The target is a bacterial acyl-CoA binding protein.

Target sequence: MSDSIENNQMELGQIQQDFEQACAKARQLPDVDPSDLLDLYALYKQAVVGDASGPRPGILDLRKQAKFDAWAAIKGMPVTEAMQSYTRRINELIEELYE

Starting nanobody, numbered sequentially along the chain: QVQLQESGGGLVQAGGSLRLSCAASGNLSEITRMGWYRQAPGKERELVASINAGGGAAYADSVKGRFTISRDNAKNTVYLQMNSLKPEDTAVYYCAAHDFGVDYFDLRSRKPKTYWGQGTQVTVSS

Every structure and binding outcome described here is a computational prediction, not a measurement.

Round 1 tests K111Q in CDR3. Set against the starting design, the variant is predicted to be an equivalent binder. The lysine only grazes target R27, and the glutamine does the same, so the charge seems to matter little here. Binder Y104 picks up a contact with target Y44, but the starting design remains the incumbent.

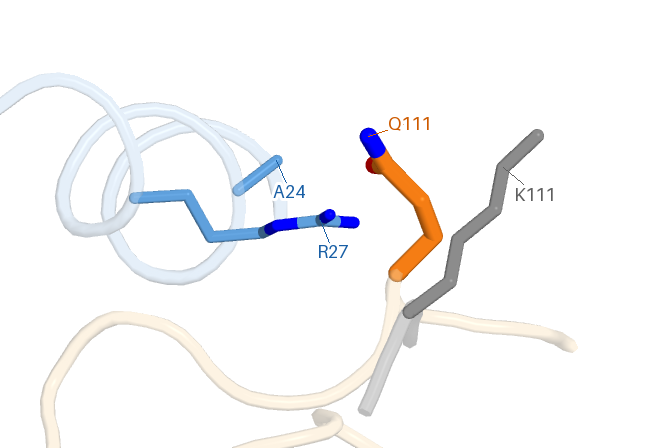
K111Q beside target A24 and R27, with the old side chain in gray, the new one in orange and target residues in blue. Dashes in these pictures mark polar contacts in a single prediction; some don't hold up in repeat predictions, and the text doesn't count them.

Round 2 tests I31E in CDR1, which makes the nanobody a better predicted binder than the incumbent. The isoleucine has no lasting contact, whereas the glutamate forms a salt bridge with target K45, hydrogen-bonds to target Y44 and lies against that ring and V48. Pairing a carboxylate with these polar partners probably outweighs the contacts lost by binder T32 and P112. I31E is carried forward.

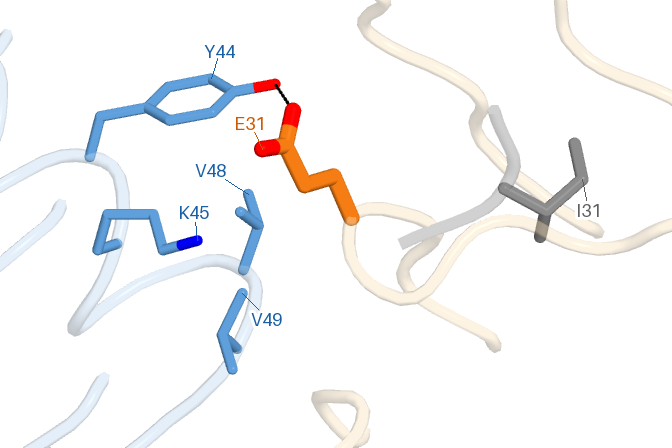
I31E with target Y44, K45 and V48, the old binder superimposed on the new pose.

Round 3 combines R33G/A53P/A58F across CDR1 and CDR2, and modeling suggests a large loss of affinity. In the incumbent, R33 rests on target V48 and M83 and hydrogen-bonds to the A47 backbone, binder A53 makes a main-chain hydrogen bond with target V48, and binder A58 touches target L12. The variant cannot be placed reliably. Glycine removes packing, proline constrains the backbone and phenylalanine adds bulk, so any of them could be responsible. None is kept.

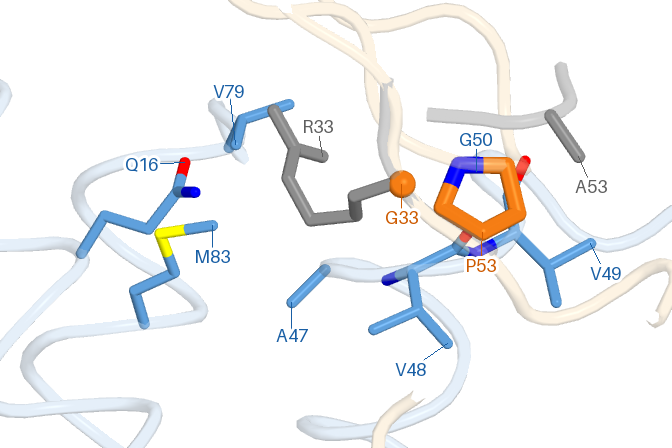
R33G and A53P overlaid on the earlier pose, near target A47, V48 and M83.

Round 4 puts F105M into CDR3, and the target is predicted to be engaged about as well as by the incumbent. The phenylalanine lies among target L37, L38, Y41, R63 and K67. Methionine keeps the contacts with both leucines and K67, and its backbone hydrogen-bonds to R63. The ring appears dispensable in this setting, and the incumbent stands.

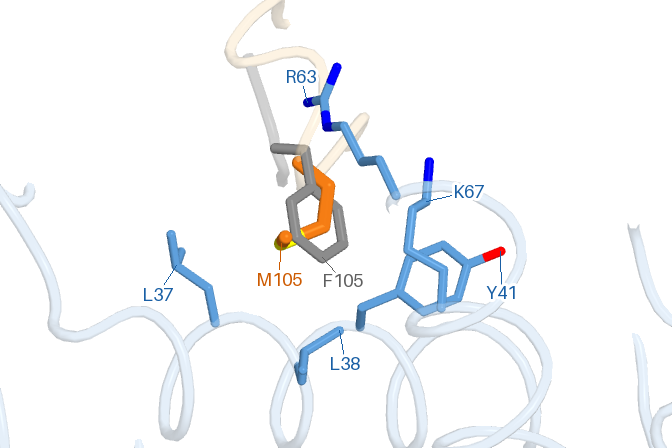
F105M among target L37, L38, Y41, R63 and K67.

Round 5 tests G56I/Y59L/K111Y, which is predicted to reduce binding sharply. In the incumbent's CDR2, G56 just brushes target V79 and Y59 brushes target L12, while K111 in CDR3 has no steady partner. The variant yields no trustworthy pose, and such light contacts do not explain why. The glycine or Y59 may support the nanobody's own conformation. The set is dropped.

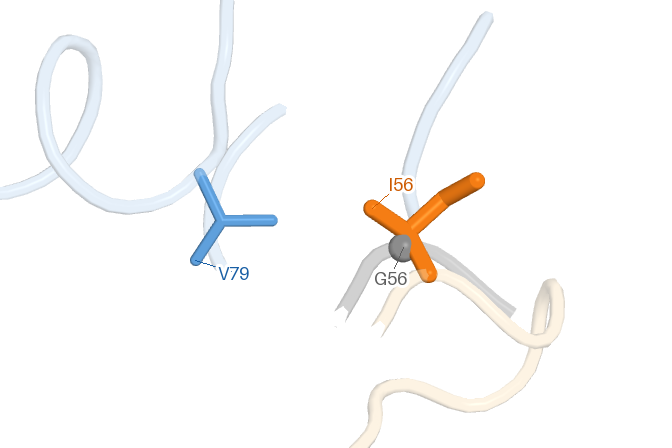
G56I next to target V79.

Round 6 tests F105V, and the binder's modeled hold on the target is stronger. The valine gives up the phenylalanine's contacts with target L37, L38, Y41, R63 and K67 and makes no stable ones of its own, while binder Y104 gains target Y41. A smaller residue may let CDR3 settle differently, but the contacts alone do not account for the improvement. F105V joins I31E in the incumbent.

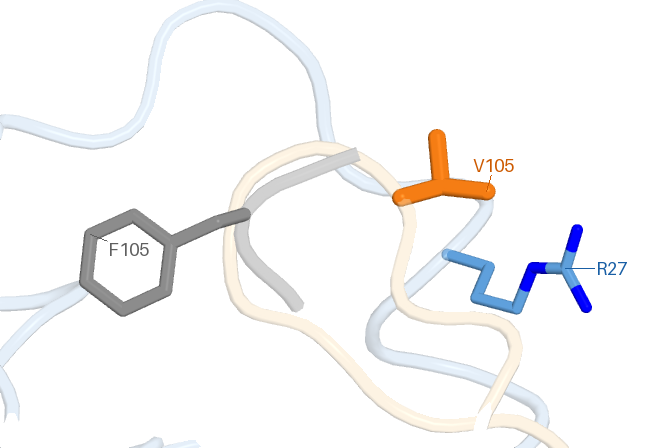
F105V with target R27, the old binder superimposed on the new pose.

Round 7 tests V102I in CDR3. Set against the incumbent, this variant is predicted to be a far weaker binder. The valine has no steady contact at this stage, whereas isoleucine meets target C23 and Y44 and hydrogen-bonds to Y44 through its backbone. Meanwhile binder E31 loses target Y44, and binder L107 loses target L37. The extra methyl group may shift the loop unfavorably, although the size of the loss is hard to explain. Valine stays.

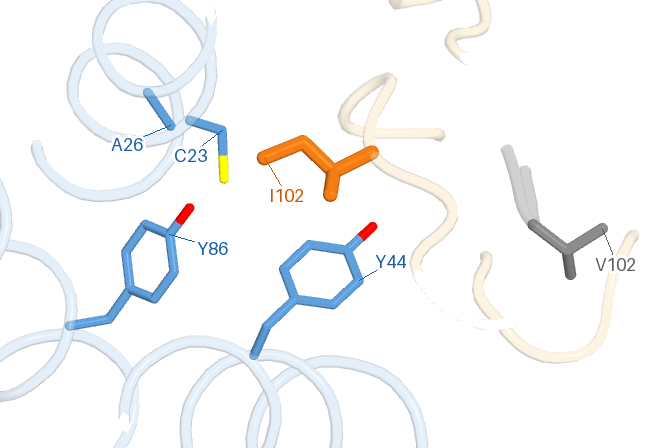
V102I near target C23, A26, Y44 and Y86, the old binder superimposed on the new pose.

Round 8 tests R33I in CDR1, which makes the nanobody a better predicted binder relative to the incumbent. Isoleucine keeps the contact with target V48 but gives up the arginine's reach to M83 and its hydrogen bond to the A47 backbone. Binder N52 now bonds to that backbone, and binder H98 meets target E20. This largely nonpolar patch plausibly prefers an uncharged side chain. R33I is carried forward.

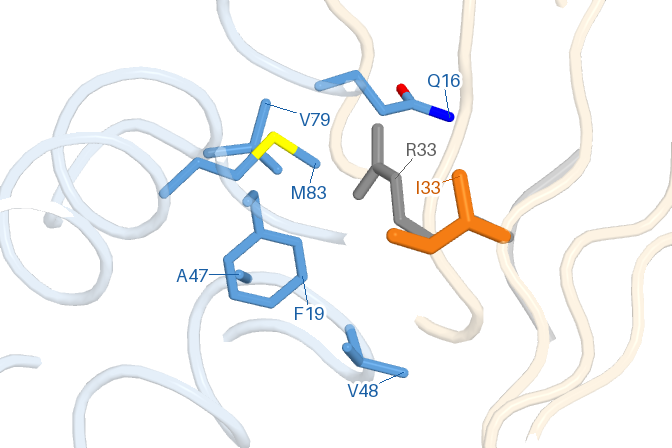
R33I facing target A47, V48 and M83.

Round 9 tests I33T, and modeling suggests that the binder retains its affinity. Where isoleucine sits against target V48, threonine only skims V48 and Q16. Binder E31 loses target Y44 and V49, but binder V102 gains target C23 and Y44, and binder F100 gains target Q16, perhaps in compensation. A small neutral residue seems tolerated, and the incumbent keeps I33.

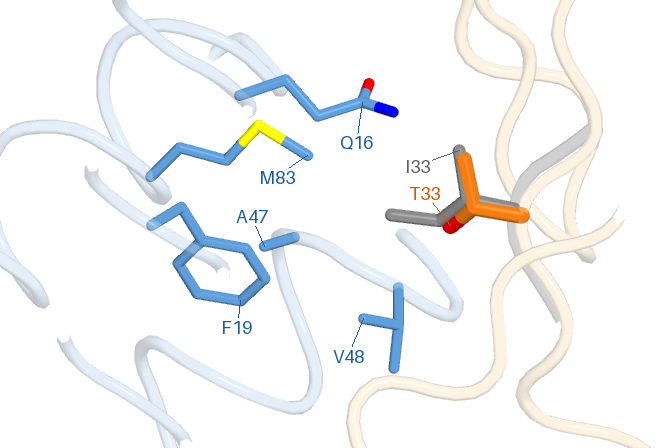
I33T near target Q16, V48 and M83.

Round 10 puts E30L into CDR1, and the target is expected to be engaged about as well as before. The glutamate makes only glancing contact with target V49, and the leucine finds no lasting partner. The position seems too peripheral for its chemistry to count, and the mutation is not kept.

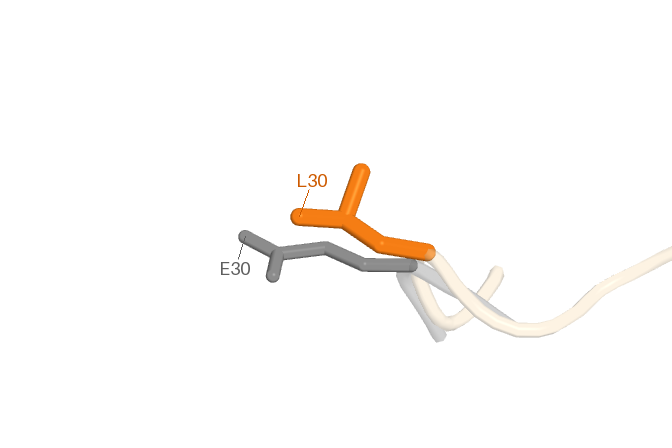
E30L, with no target residue near enough to be drawn.

Round 11 tests I33D, which is predicted to reduce binding severely. The isoleucine rests on target V48, but with aspartate no dependable pose emerges. Since the similarly sized threonine is tolerated, charge is the likelier cause: a short carboxylate would have to shed water beside a nonpolar surface. The incumbent is unchanged.

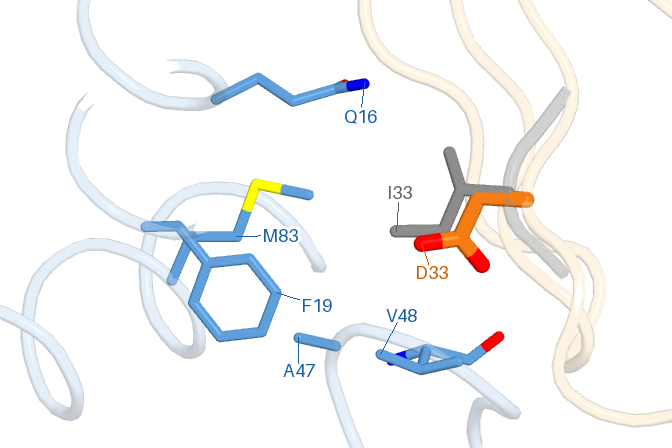
I33D overlaid on the earlier pose, near target F19, V48 and M83.

Round 12 tests D106E in CDR3, and the binder's computed hold is essentially unchanged. The aspartate forms salt bridges with target R63 and K67, and the longer glutamate maintains neither. Binder R108 also loses its hydrogen bond to the target R27 backbone, while binder Y104 gains target Y41. The bridges may contribute little net energy, as is common near solvent. D106 stays.

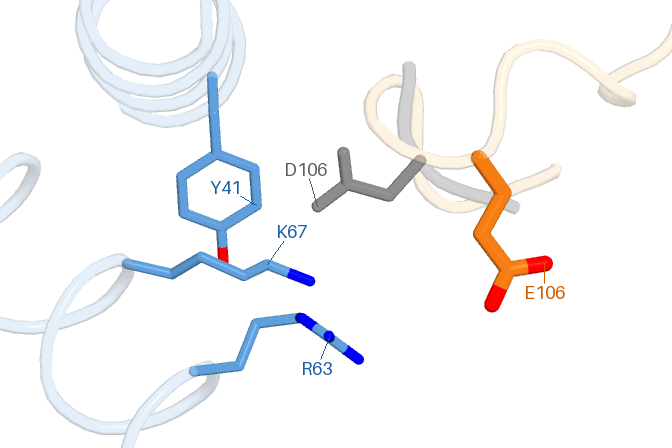
D106E with target Y41, R63 and K67.

Round 13 tests R108S in CDR3. Set against the incumbent, the variant is predicted to be an equivalent binder. The arginine lies along target R27 and hydrogen-bonds to its backbone, and serine does neither. However, the backbone of binder S109 now bonds to that residue and binder V105 reaches target Y41, suggesting that the loop can trade one contact for another. The incumbent stands.

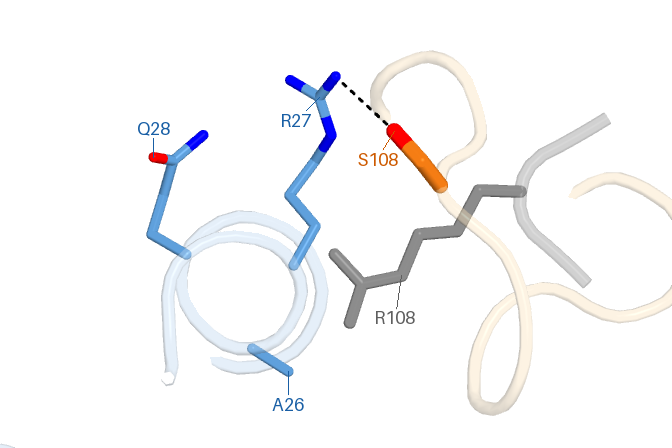
R108S beside target A26, R27 and Q28.

Round 14 combines D106E/R108L/P112Y in CDR3, which leaves the nanobody about equal to the incumbent in predicted binding. The salt bridges from position 106 dwindle to a faint touch on target R63. The leucine exchanges target R27 for the nonpolar A26, L37 and L40, and the tyrosine reaches target E20 where proline had no steady contact. New packing may offset the lost polar interactions, and none of these mutations is kept.

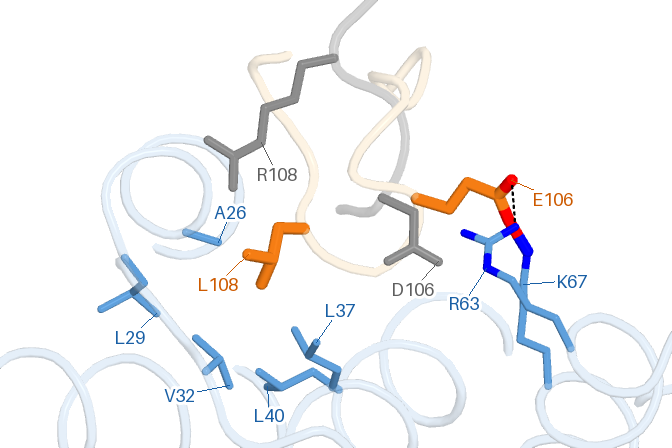
R108L and D106E with target A26, L37, L40, R63 and K67, the old binder superimposed on the new pose.

Round 15 tests N52E in CDR2, and modeling suggests that the binder loses much of its affinity. The asparagine hydrogen-bonds to the backbone of target A47 and nestles against V48 and V49. With glutamate, the complex cannot be modeled with confidence. A longer, charged side chain that cannot donate a hydrogen bond is probably ill suited to the backbone carbonyls there. N52 is retained.

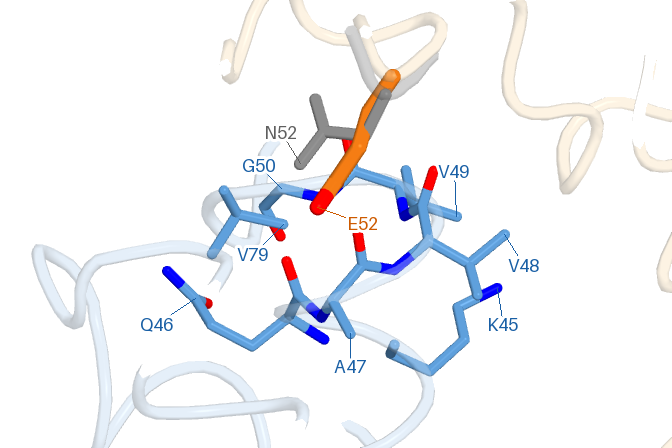
N52E overlaid on the earlier pose, near target Q46, A47, V48 and V49.

Round 16 puts A58I into CDR2, and the target is predicted to be engaged far worse than by the incumbent. Alanine touches target L12, whereas isoleucine meets target T80. Framework L47 of the binder also loses target L12, and binder E31 loses target Y44, although binder V102 and Y104 gain contacts. Such widespread changes suggest that the added bulk tilts the whole nanobody. Alanine stays.

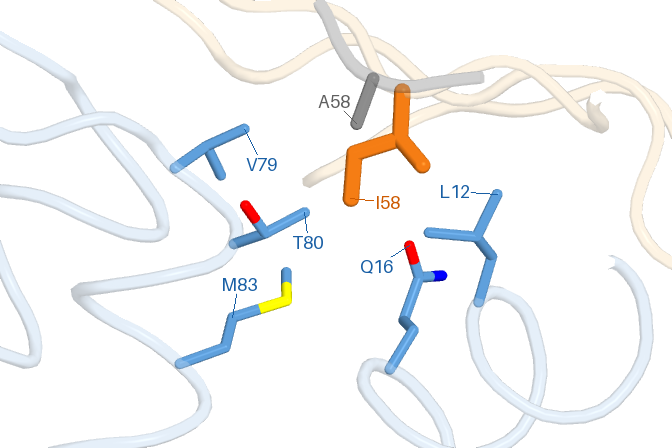
A58I among target L12, Q16, T80 and M83.

Round 17 combines I33M/D99N/V105F, which is predicted to boost binding. Methionine keeps the isoleucine's contact with target V48 and extends to M83. In CDR3, position 99 has no steady contact before or after, while the restored phenylalanine, unlike the valine, lies against target L38, Y41, R63 and K67 and makes a backbone hydrogen bond to R63. Binder F100 and V102 gain packing as binder E31 loses target Y44 and V49. No single mutation can take the credit, and the set is carried forward together.

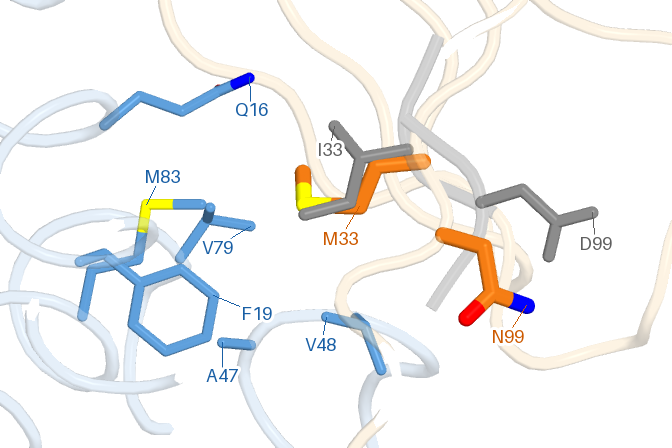
I33M and D99N, with target Q16, F19, V48 and M83.

The best design overall is the round 17 variant, predicted to bind far better than the starting nanobody. With position 105 back to phenylalanine, its net mutations are I31E/R33M/D99N.

Final sequence: QVQLQESGGGLVQAGGSLRLSCAASGNLSEETMMGWYRQAPGKERELVASINAGGGAAYADSVKGRFTISRDNAKNTVYLQMNSLKPEDTAVYYCAAHNFGVDYFDLRSRKPKTYWGQGTQVTVSS

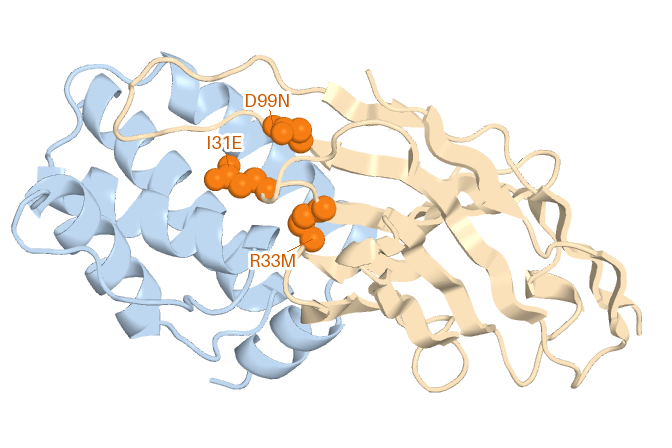
The final complex, with the target in pale blue, the binder in pale orange and side chains that differ from the start as orange spheres.

The predictions favor a binder that fits closely around target residues 44 to 49. That means a glutamate at binder position 31 to pair with target K45, and an uncharged side chain at 33, such as isoleucine or methionine, against target V48. Binder N52 supplies an amide for the backbone of target Q46 and A47, and binder A53 and G54 add main-chain hydrogen bonds. A small residue at 58 is favored beside target L12, close to where binder L47 and S50 meet target Q16.

In CDR3, the best model spreads F100 over target F19, C23 and Y44, places V102 against target C23 and Y44, and sets Y104 among target L37, L40 and Y41 with a hydrogen bond to Y86. Binder F100 and Y104 are never mutated, so their importance is inferred from contacts alone. Position 105 accepts several hydrophobic residues, with the preference possibly depending on context, and the substitutions at 30, 106 and 108, like K111Q, make little predicted difference.

The predictions disfavor acidic residues at binder positions 33 and 52, and the extra bulk of isoleucine at 58 or 102, even where that bulk creates new contacts.